Biochemist: What stands out at this site on the bacterial 3-hydroxyacyl-CoA dehydrogenase C-terminal domain-containing protein?

Structural biologist: A loop histidine, which the starting nanobody surrounds with side chains, beside a largely hydrophobic helical surface. All structures and binding outcomes here are computed predictions, not measurements.

Biochemist: These are the sequences, each numbered sequentially rather than by an antibody scheme.

Target: MFGVADFQDIDRAAKGALRHPMGPFELMDLVGVDVAYLVRMAEYEQTGDEASKPHPVLAAKYATGDYGRKTGKGWYDYSE

Starting nanobody: EVQLVESGGGLVQAGGSLRLSCVASGIPVETHFLAWYRQPPGNERDWVATIALGRIDYADSVKGRFTVSRDNAKNTLYLQMNSLEPEDTATYYCWDLLRDIWGQGTLVTVSS

Backbone model:
Amino acid sequence: MFGVADFQDIDRAAKGALRHPMGPFELMDLVGVDVAYLVRMAEYEQTGDEASKPHPVLAAKYATGDYGRKTGKGWYDYSE
Amino acid sequence: EVQLVESGGGLVQAGGSLRLSCVASGIPVETHFLAWYRQPPGNERDWVATIALGRIDYADSVKGRFTVSRDNAKNTLYLQMNSLEPEDTATYYCWDLLRDIWGQGTLVTVSS
Repeated sequence: MFGVADFQDIDRAAKGALRHPMGPFELMDLVGVDVAYLVRMAEYEQTGDEASKPHPVLAAKYATGDYGRKTGKGWYDYSE
Repeated sequence: EVQLVESGGGLVQAGGSLRLSCVASGIPVETHFLAWYRQPPGNERDWVATIALGRIDYADSVKGRFTVSRDNAKNTLYLQMNSLEPEDTATYYCWDLLRDIWGQGTLVTVSS
């Protein structure tokens, strides 16, 4: 997985080079960063597998309430 | 580490059906953002469908004919392809959007 700091580049490449209708991180903001976090956390709690543990930046977004479009901010800012 | 392996491709007559599988290893399939792409002979890869948690989107060209599903116990994503046409002939790939990981592909040939 590319580093989380590169998420804008990842989205640009997916839309430009692969013609995906939406960037992966834009898609996460659409479906809910909170849902993505909770699903990964439930797997981690169930399996104990450290590889399943949510990335620290994802955990921070969950803690601060940056859940995507529904909250106005996620990976991207939607406040306009 | 995450790996994706496609299977289920083959030769089928027009009007027929096939089910493709994408087996994920390393983490549960339900936590992946996964897409199906296809590459017709001599052409670029085209988007087919994407599953992101509880959301599924399809390309217009396959809506109503193709269905994505998953079996979390087998850590597998499926692509059910019905009413196949010769234009569906392609190598089908599974792609992890967030990790930028592709499988090796499985060939589907639809004969008229």

Mutations are always in the nanobody, and the template is the best design so far. How does Gly26Val + Phe33Asp fare?

Structural biologist: The calculation strongly disfavors it and gives no reliable pose. Both positions are in CDR1. Gly26 only grazes the target, but Phe33 lies against target Leu27, Met28 and Val31. A charge probably suits that greasy patch poorly, though either mutation could be responsible.

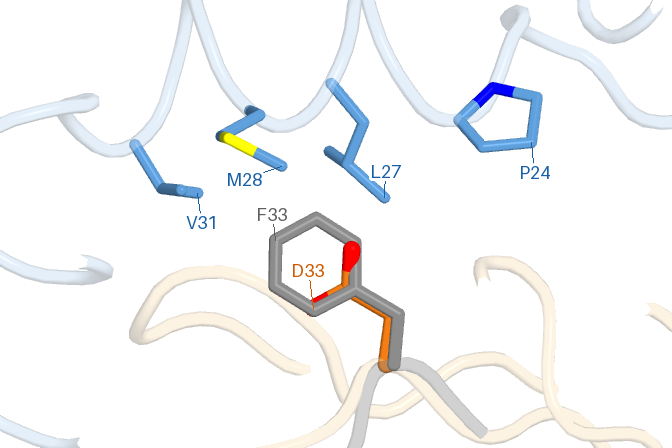
Phe33Asp laid onto the template's pose near target Leu27, Met28 and Val31, with the old side chain gray, the new orange and the target blue. Only one of the repeated predictions is pictured each time, with dashes for its possible hydrogen bonds; the text goes by what most predictions agree on, which may be fewer bonds.

Biochemist: What about Arg55Leu, in CDR2?

Structural biologist: It is disfavored. Leucine touches target Leu30 and Val31 just as arginine does, so the contacts don't explain the drop.

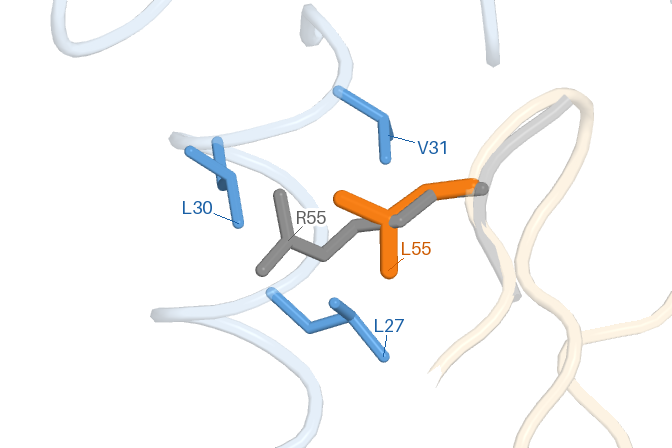
Arg55Leu beside target Leu27, Leu30 and Val31.

Biochemist: And Leu97Val, in CDR3?

Structural biologist: That is heavily disfavored, with no dependable placement. Leu97 rests on target His20 and Pro24, and the shorter, beta-branched valine may be unable to fill that space.

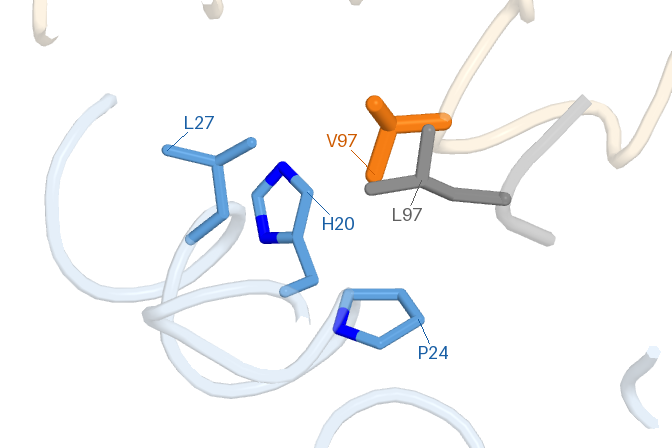
Leu97Val with target His20, Pro24 and Leu27.

Biochemist: What does Thr31Leu do?

Structural biologist: The calculation disfavors it sharply, and the pose becomes uncertain. Thr31, in CDR1, sits against target Val39 and Arg40. Threonine's compact shape or its hydroxyl may matter there.

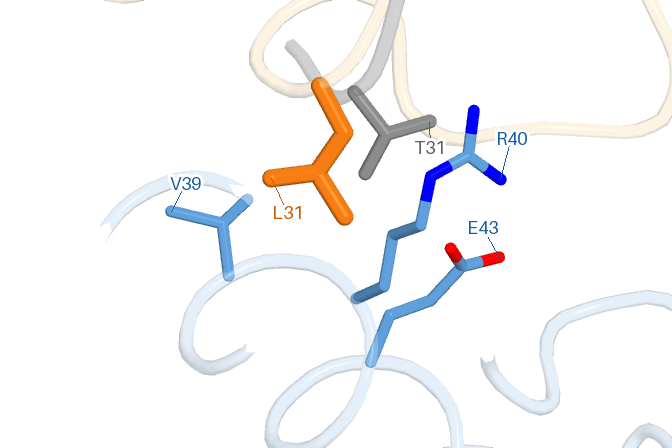
Thr31Leu overlaid on the template's pose, near target Val39, Arg40 and Glu43.

Biochemist: How about Thr50Gln + Leu97Val?

Structural biologist: Strongly disfavored, without a trustworthy pose. In the template, Thr50 of CDR2 hydrogen-bonds to target His20. Since Leu97Val alone is already so costly, we learn little about glutamine.

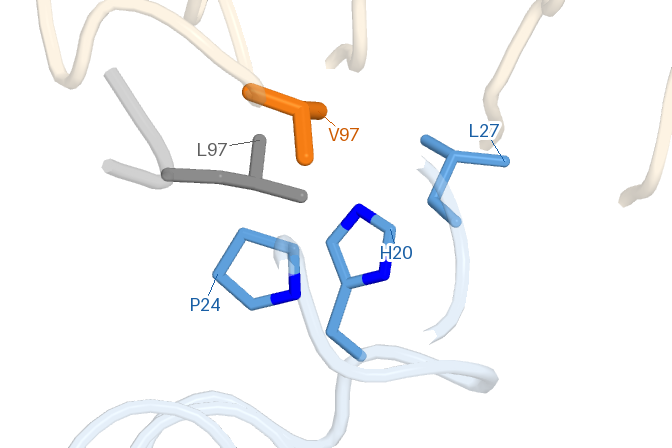
Leu97Val in the double mutant, with target His20, Pro24 and Leu27.

Biochemist: Thr31Asn + Ala35Ser?

Structural biologist: This design is also heavily disfavored and cannot be placed reliably. Ala35, in CDR1, just brushes target His20. Asparagine keeps position 31 polar but changes the shape offered to target Val39, although the serine could equally be at fault.

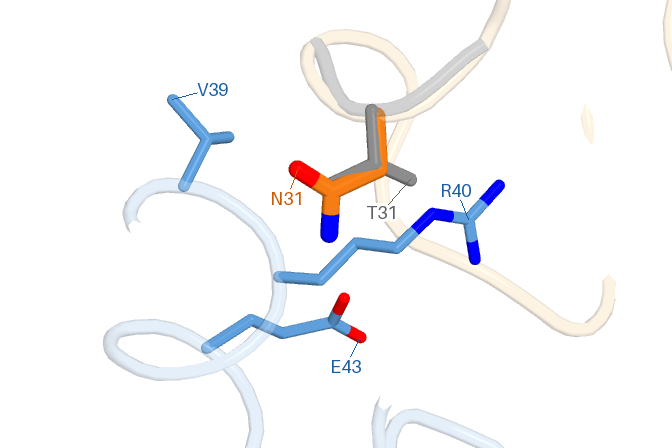
Thr31Asn superimposed on the template's pose, near target Val39, Arg40 and Glu43.

Biochemist: Where does Gly26Thr + Arg55Leu land?

Structural biologist: It is disfavored, as Arg55Leu is alone. Position 26 stays peripheral, grazing target Thr47 instead of Asp49, and Leu55 keeps arginine's partners. The nanobody's Arg99 gains a salt bridge to target Glu43, but its Leu97 and Leu98 lose target Pro24.

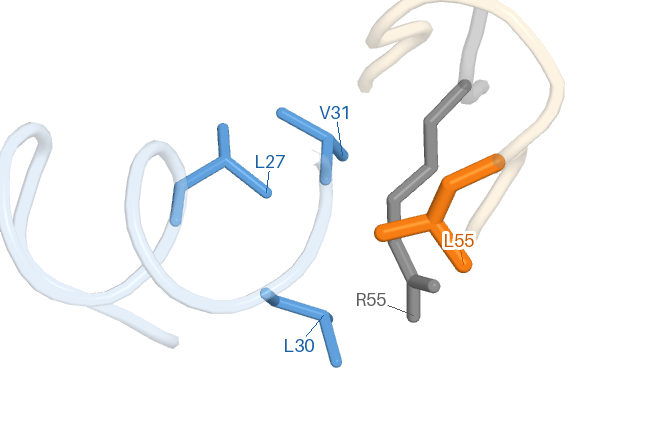
Arg55Leu in this pairing, beside target Leu27, Leu30 and Val31.

Biochemist: And Pro28Asn + Phe33Trp?

Structural biologist: The calculation disfavors them. Asn28, in CDR1, adds a hydrogen bond to target Glu43, which proline merely touches. Trp33 keeps target Leu27 and Met28 but loses Val31. Elsewhere, CDR1 gains contacts while Arg55 leaves target Val31 and Leu98 leaves target Pro24. The new contacts may not repay that lost hydrophobic packing.

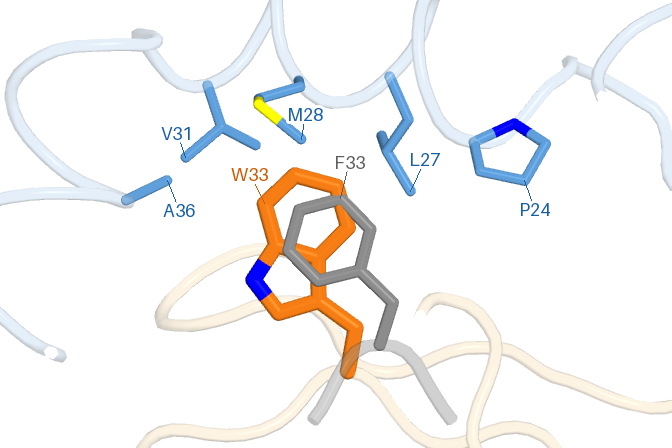
Phe33Trp among target Pro24, Leu27, Met28, Val31 and Ala36.

Biochemist: What happens with Phe33Val + Arg99Ile?

Structural biologist: They are disfavored by a wide margin, and no convincing pose emerges. Isoleucine removes a CDR3 positive charge near target Arg40, which seems helpful, but valine has much less surface than phenylalanine for target Leu27 and Met28. The two effects can't be separated.

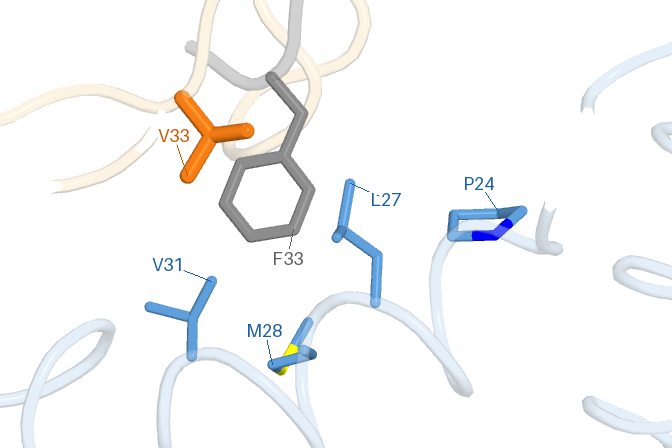
Phe33Val facing target Pro24, Leu27, Met28 and Val31.

Biochemist: How does Glu30Arg + Arg55Leu do?

Structural biologist: It is favored by the calculation and becomes the template. In CDR1, Glu30 hardly reaches target Val39, whereas Arg30 forms a salt bridge with target Glu43. Thr31 gains a backbone hydrogen bond to target Arg40, and Arg99 no longer sits near that like charge. Leu55 still covers target Leu30 and Val31. Because Arg55Leu alone is disfavored, I infer that the charge reversal drives the gain.

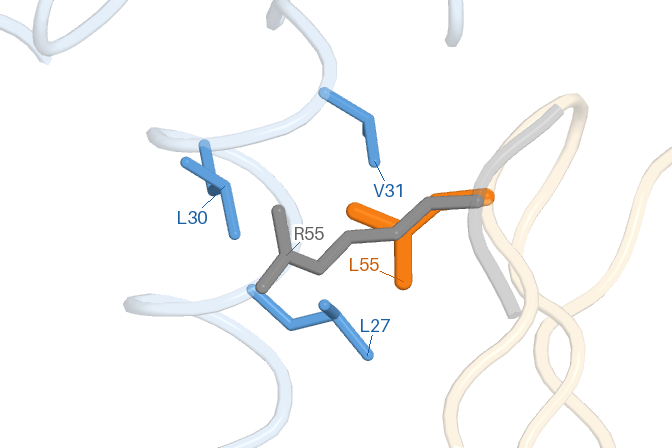
Arg55Leu, here accompanying Glu30Arg, with target Leu27, Leu30 and Val31.

Biochemist: On that template, what about Ala35Leu?

Structural biologist: Strongly disfavored, with the binding mode unresolved. Alanine makes only glancing contact with target His20, so leucine may crowd either the histidine or the nanobody's own side chains around it.

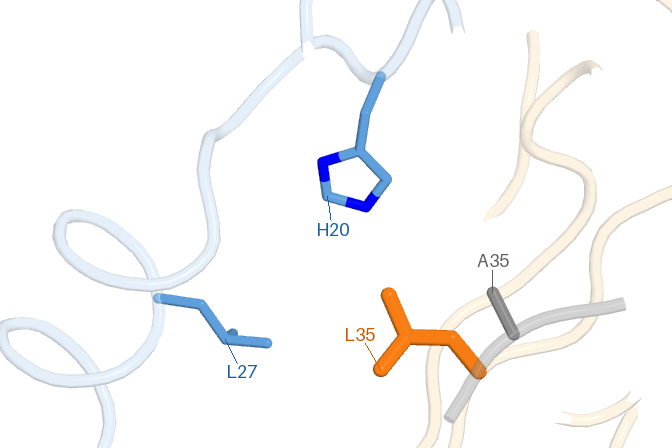
Ala35Leu near target His20 and Leu27.

Biochemist: And Thr50Val?

Structural biologist: The calculation weighs heavily against it. Valine is almost the same shape and still touches target His20, but the hydrogen bond disappears. That suggests the enclosed histidine needs threonine's hydroxyl as a partner.

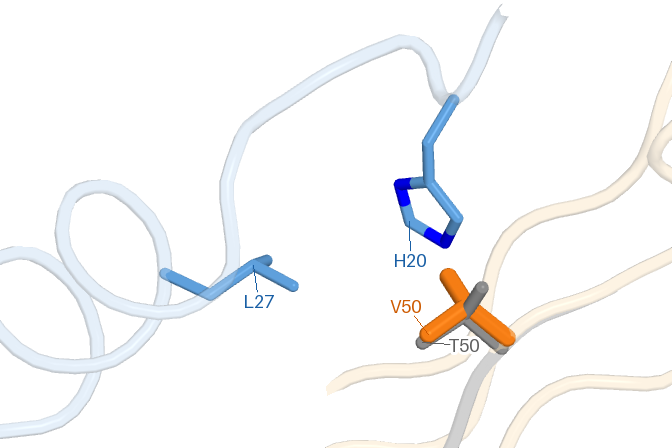
Thr50Val beside target His20 and Leu27.

Biochemist: What of Gly26Leu + Phe33Leu?

Structural biologist: The pair is sharply disfavored and yields no credible pose. Gly26 now skims target Ala51, while Phe33 covers target Leu27 and Met28. Leucine may be a poor substitute for the flat ring, or the loop may need glycine's flexibility.

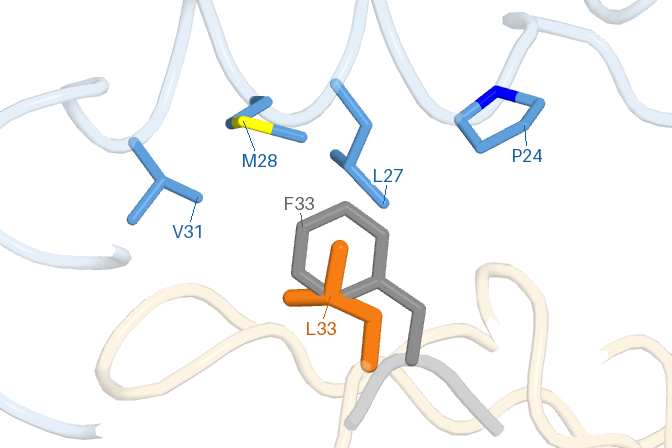
Phe33Leu with target Pro24, Leu27, Met28 and Val31.

Biochemist: Pro28Phe + Ala52Met?

Structural biologist: Heavily disfavored. Phe28 keeps target Glu43 and adds Ser52, and Met52 in CDR2 touches target Leu27 as alanine does. However, neighboring Leu53 loses target Ala36. The extra bulk may shift the loops, though I can't say which mutation matters.

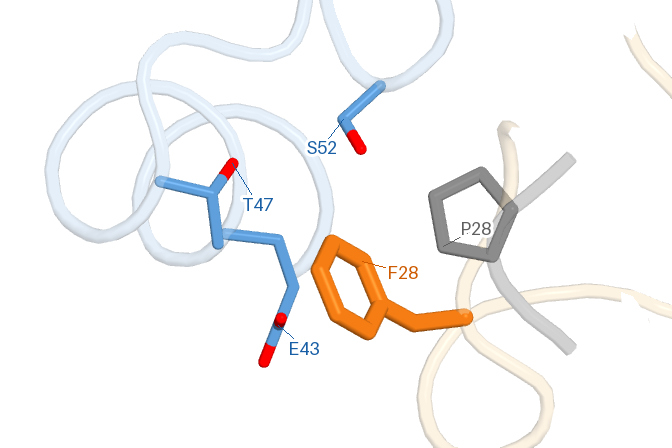
Pro28Phe near target Glu43, Thr47 and Ser52.

Biochemist: How is Ala52Asn + Leu55Phe judged?

Structural biologist: The calculation strongly disfavors it. Asn52 puts a polar amide against target Leu27, and Phe55 keeps target Leu30 but trades Val31 for Leu27. The nanobody's Phe33, Leu53 and Trp95 all gain contacts, so more touching is not necessarily better. Both designs that enlarge Ala52 fare badly, hinting at limited room.

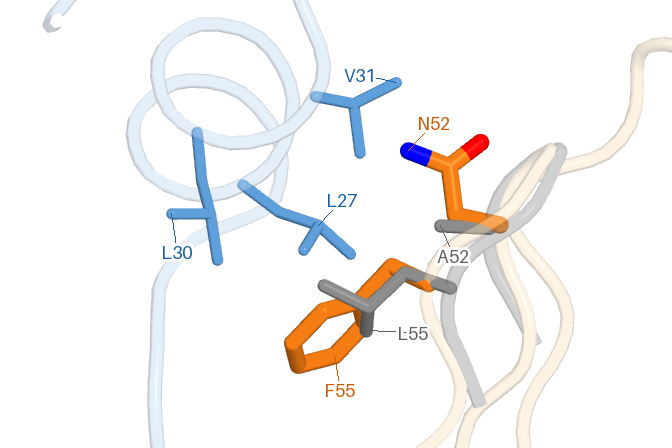
Leu55Phe and Ala52Asn beside target Leu27, Leu30 and Val31.

Biochemist: What does Asp57Phe bring?

Structural biologist: It is favored, and carried forward as the template. Asp57, in CDR2, has no stable partner on the target. Phenylalanine reaches target His20, Pro21 and Leu27, plausibly because an aromatic face fits well against rings and aliphatic carbons.

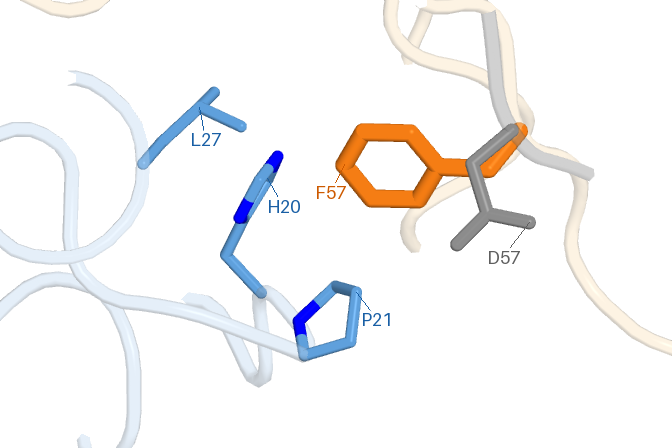
Asp57Phe with target His20, Pro21 and Leu27.

Biochemist: And Leu53Ala + Leu98Ile?

Structural biologist: That design is strongly disfavored. Leu53 covers target Val31, Val35 and Ala36, while alanine only brushes the two valines. In CDR3, Ile98 keeps target Phe2 and Pro24 but loses Phe25 and Met28. Phe57 also slips from target His20 and Pro21 toward Leu30. Both mutations thin the hydrophobic packing, so either may contribute.

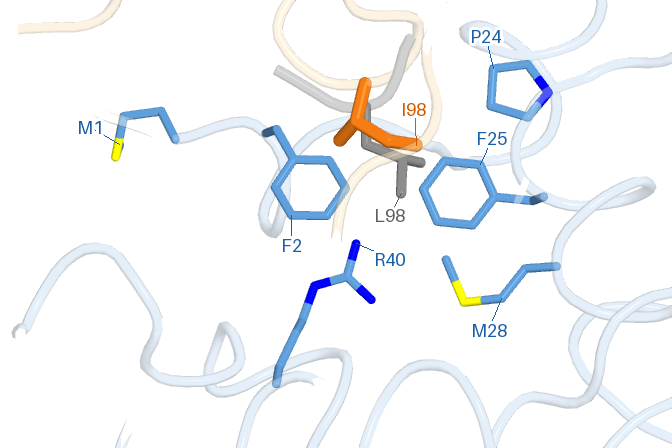
Leu98Ile among target Met1, Phe2, Pro24, Phe25, Met28 and Arg40.

Biochemist: What about His32Ser + Asp100Trp?

Structural biologist: The calculation favors it, making it the template. Ser32, in CDR1, gives up histidine's faint contact with target Arg40. In CDR3, Asp100 has no lasting contact at this stage, whereas Trp100 spreads over target Met1, Ile10, Ala13, Ala14 and Leu18. Leu98 also gains a backbone-to-backbone hydrogen bond with target Met1. Covering that nonpolar patch is a plausible explanation, but neither mutation appears alone.

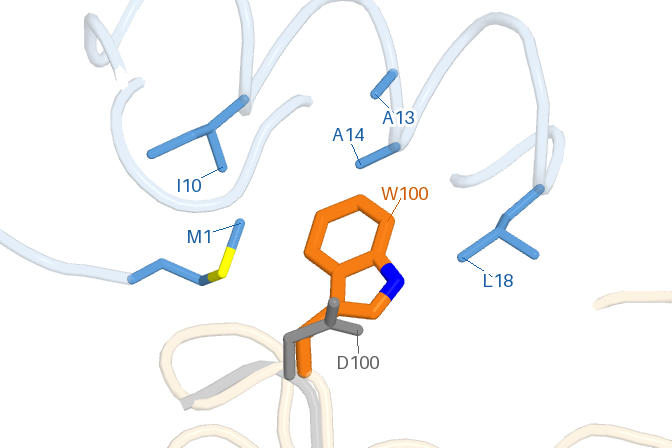
Asp100Trp with target Met1, Ile10, Ala13, Ala14 and Leu18.

Biochemist: And Arg30Lys + Phe57Asp?

Structural biologist: It is neither favored nor disfavored to any clear degree, so the template stays. Lysine preserves the salt bridge to target Glu43, although Pro28 loses touch with that residue. Asp57 gives up all of phenylalanine's packing, and the contacts don't explain why that costs so little. Lysine may compensate, or Phe57 may matter less in this background.

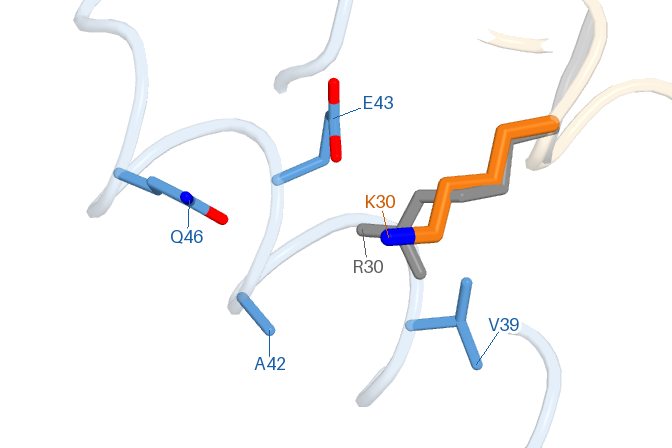
Arg30Lys near target Val39, Ala42, Glu43 and Gln46.

Biochemist: Which design is best overall?

Structural biologist: The one carrying Glu30Arg + His32Ser + Arg55Leu + Asp57Phe + Asp100Trp. The calculation strongly favors it over the start and predicts its interface with confidence.

Its sequence: EVQLVESGGGLVQAGGSLRLSCVASGIPVRTSFLAWYRQPPGNERDWVATIALGLIFYADSVKGRFTVSRDNAKNTLYLQMNSLEPEDTATYYCWDLLRWIWGQGTLVTVSS

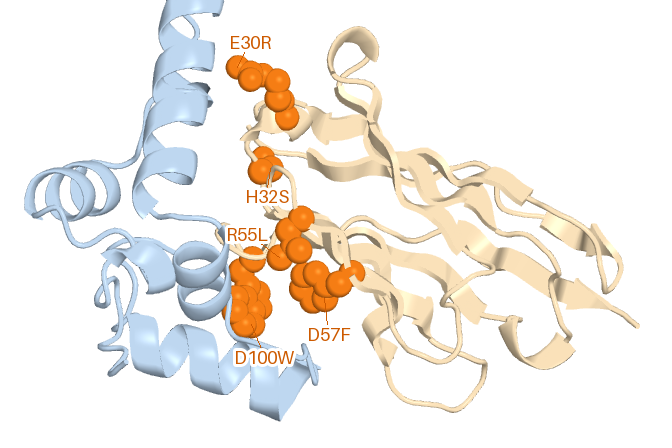
The final complex, with the target pale blue, the nanobody pale orange and the side chains that differ from the start as orange spheres.

Biochemist: So what does this target want from a binder?

Structural biologist: The predictions favor enclosing target His20, with a hydroxyl at nanobody position 50, a small residue at 35 and leucine at 97. The framework contributes throughout: Tyr37 and Trp47 flank the histidine, Tyr37 hydrogen-bonds to the backbone of target Leu18, and Glu44 and Asp46 pair with target Arg19. Those framework residues are never varied, so their importance is inferred from contacts alone.

On the hydrophobic helices, the favored designs keep the nanobody's Phe33, Leu53 and Leu98, with compact Thr31 and Ala52. They add a positive charge at 30 for target Glu43 and tryptophan at 100 for the patch around target Ile10 and Leu18. Phenylalanine at 57 helps in one background but may be dispensable.

The predictions argue against removing the hydrogen bond to His20, shortening Leu97, or putting leucine at 31 or 35. Replacing Phe33 or enlarging Ala52 also looks risky, though that evidence comes only from paired mutations.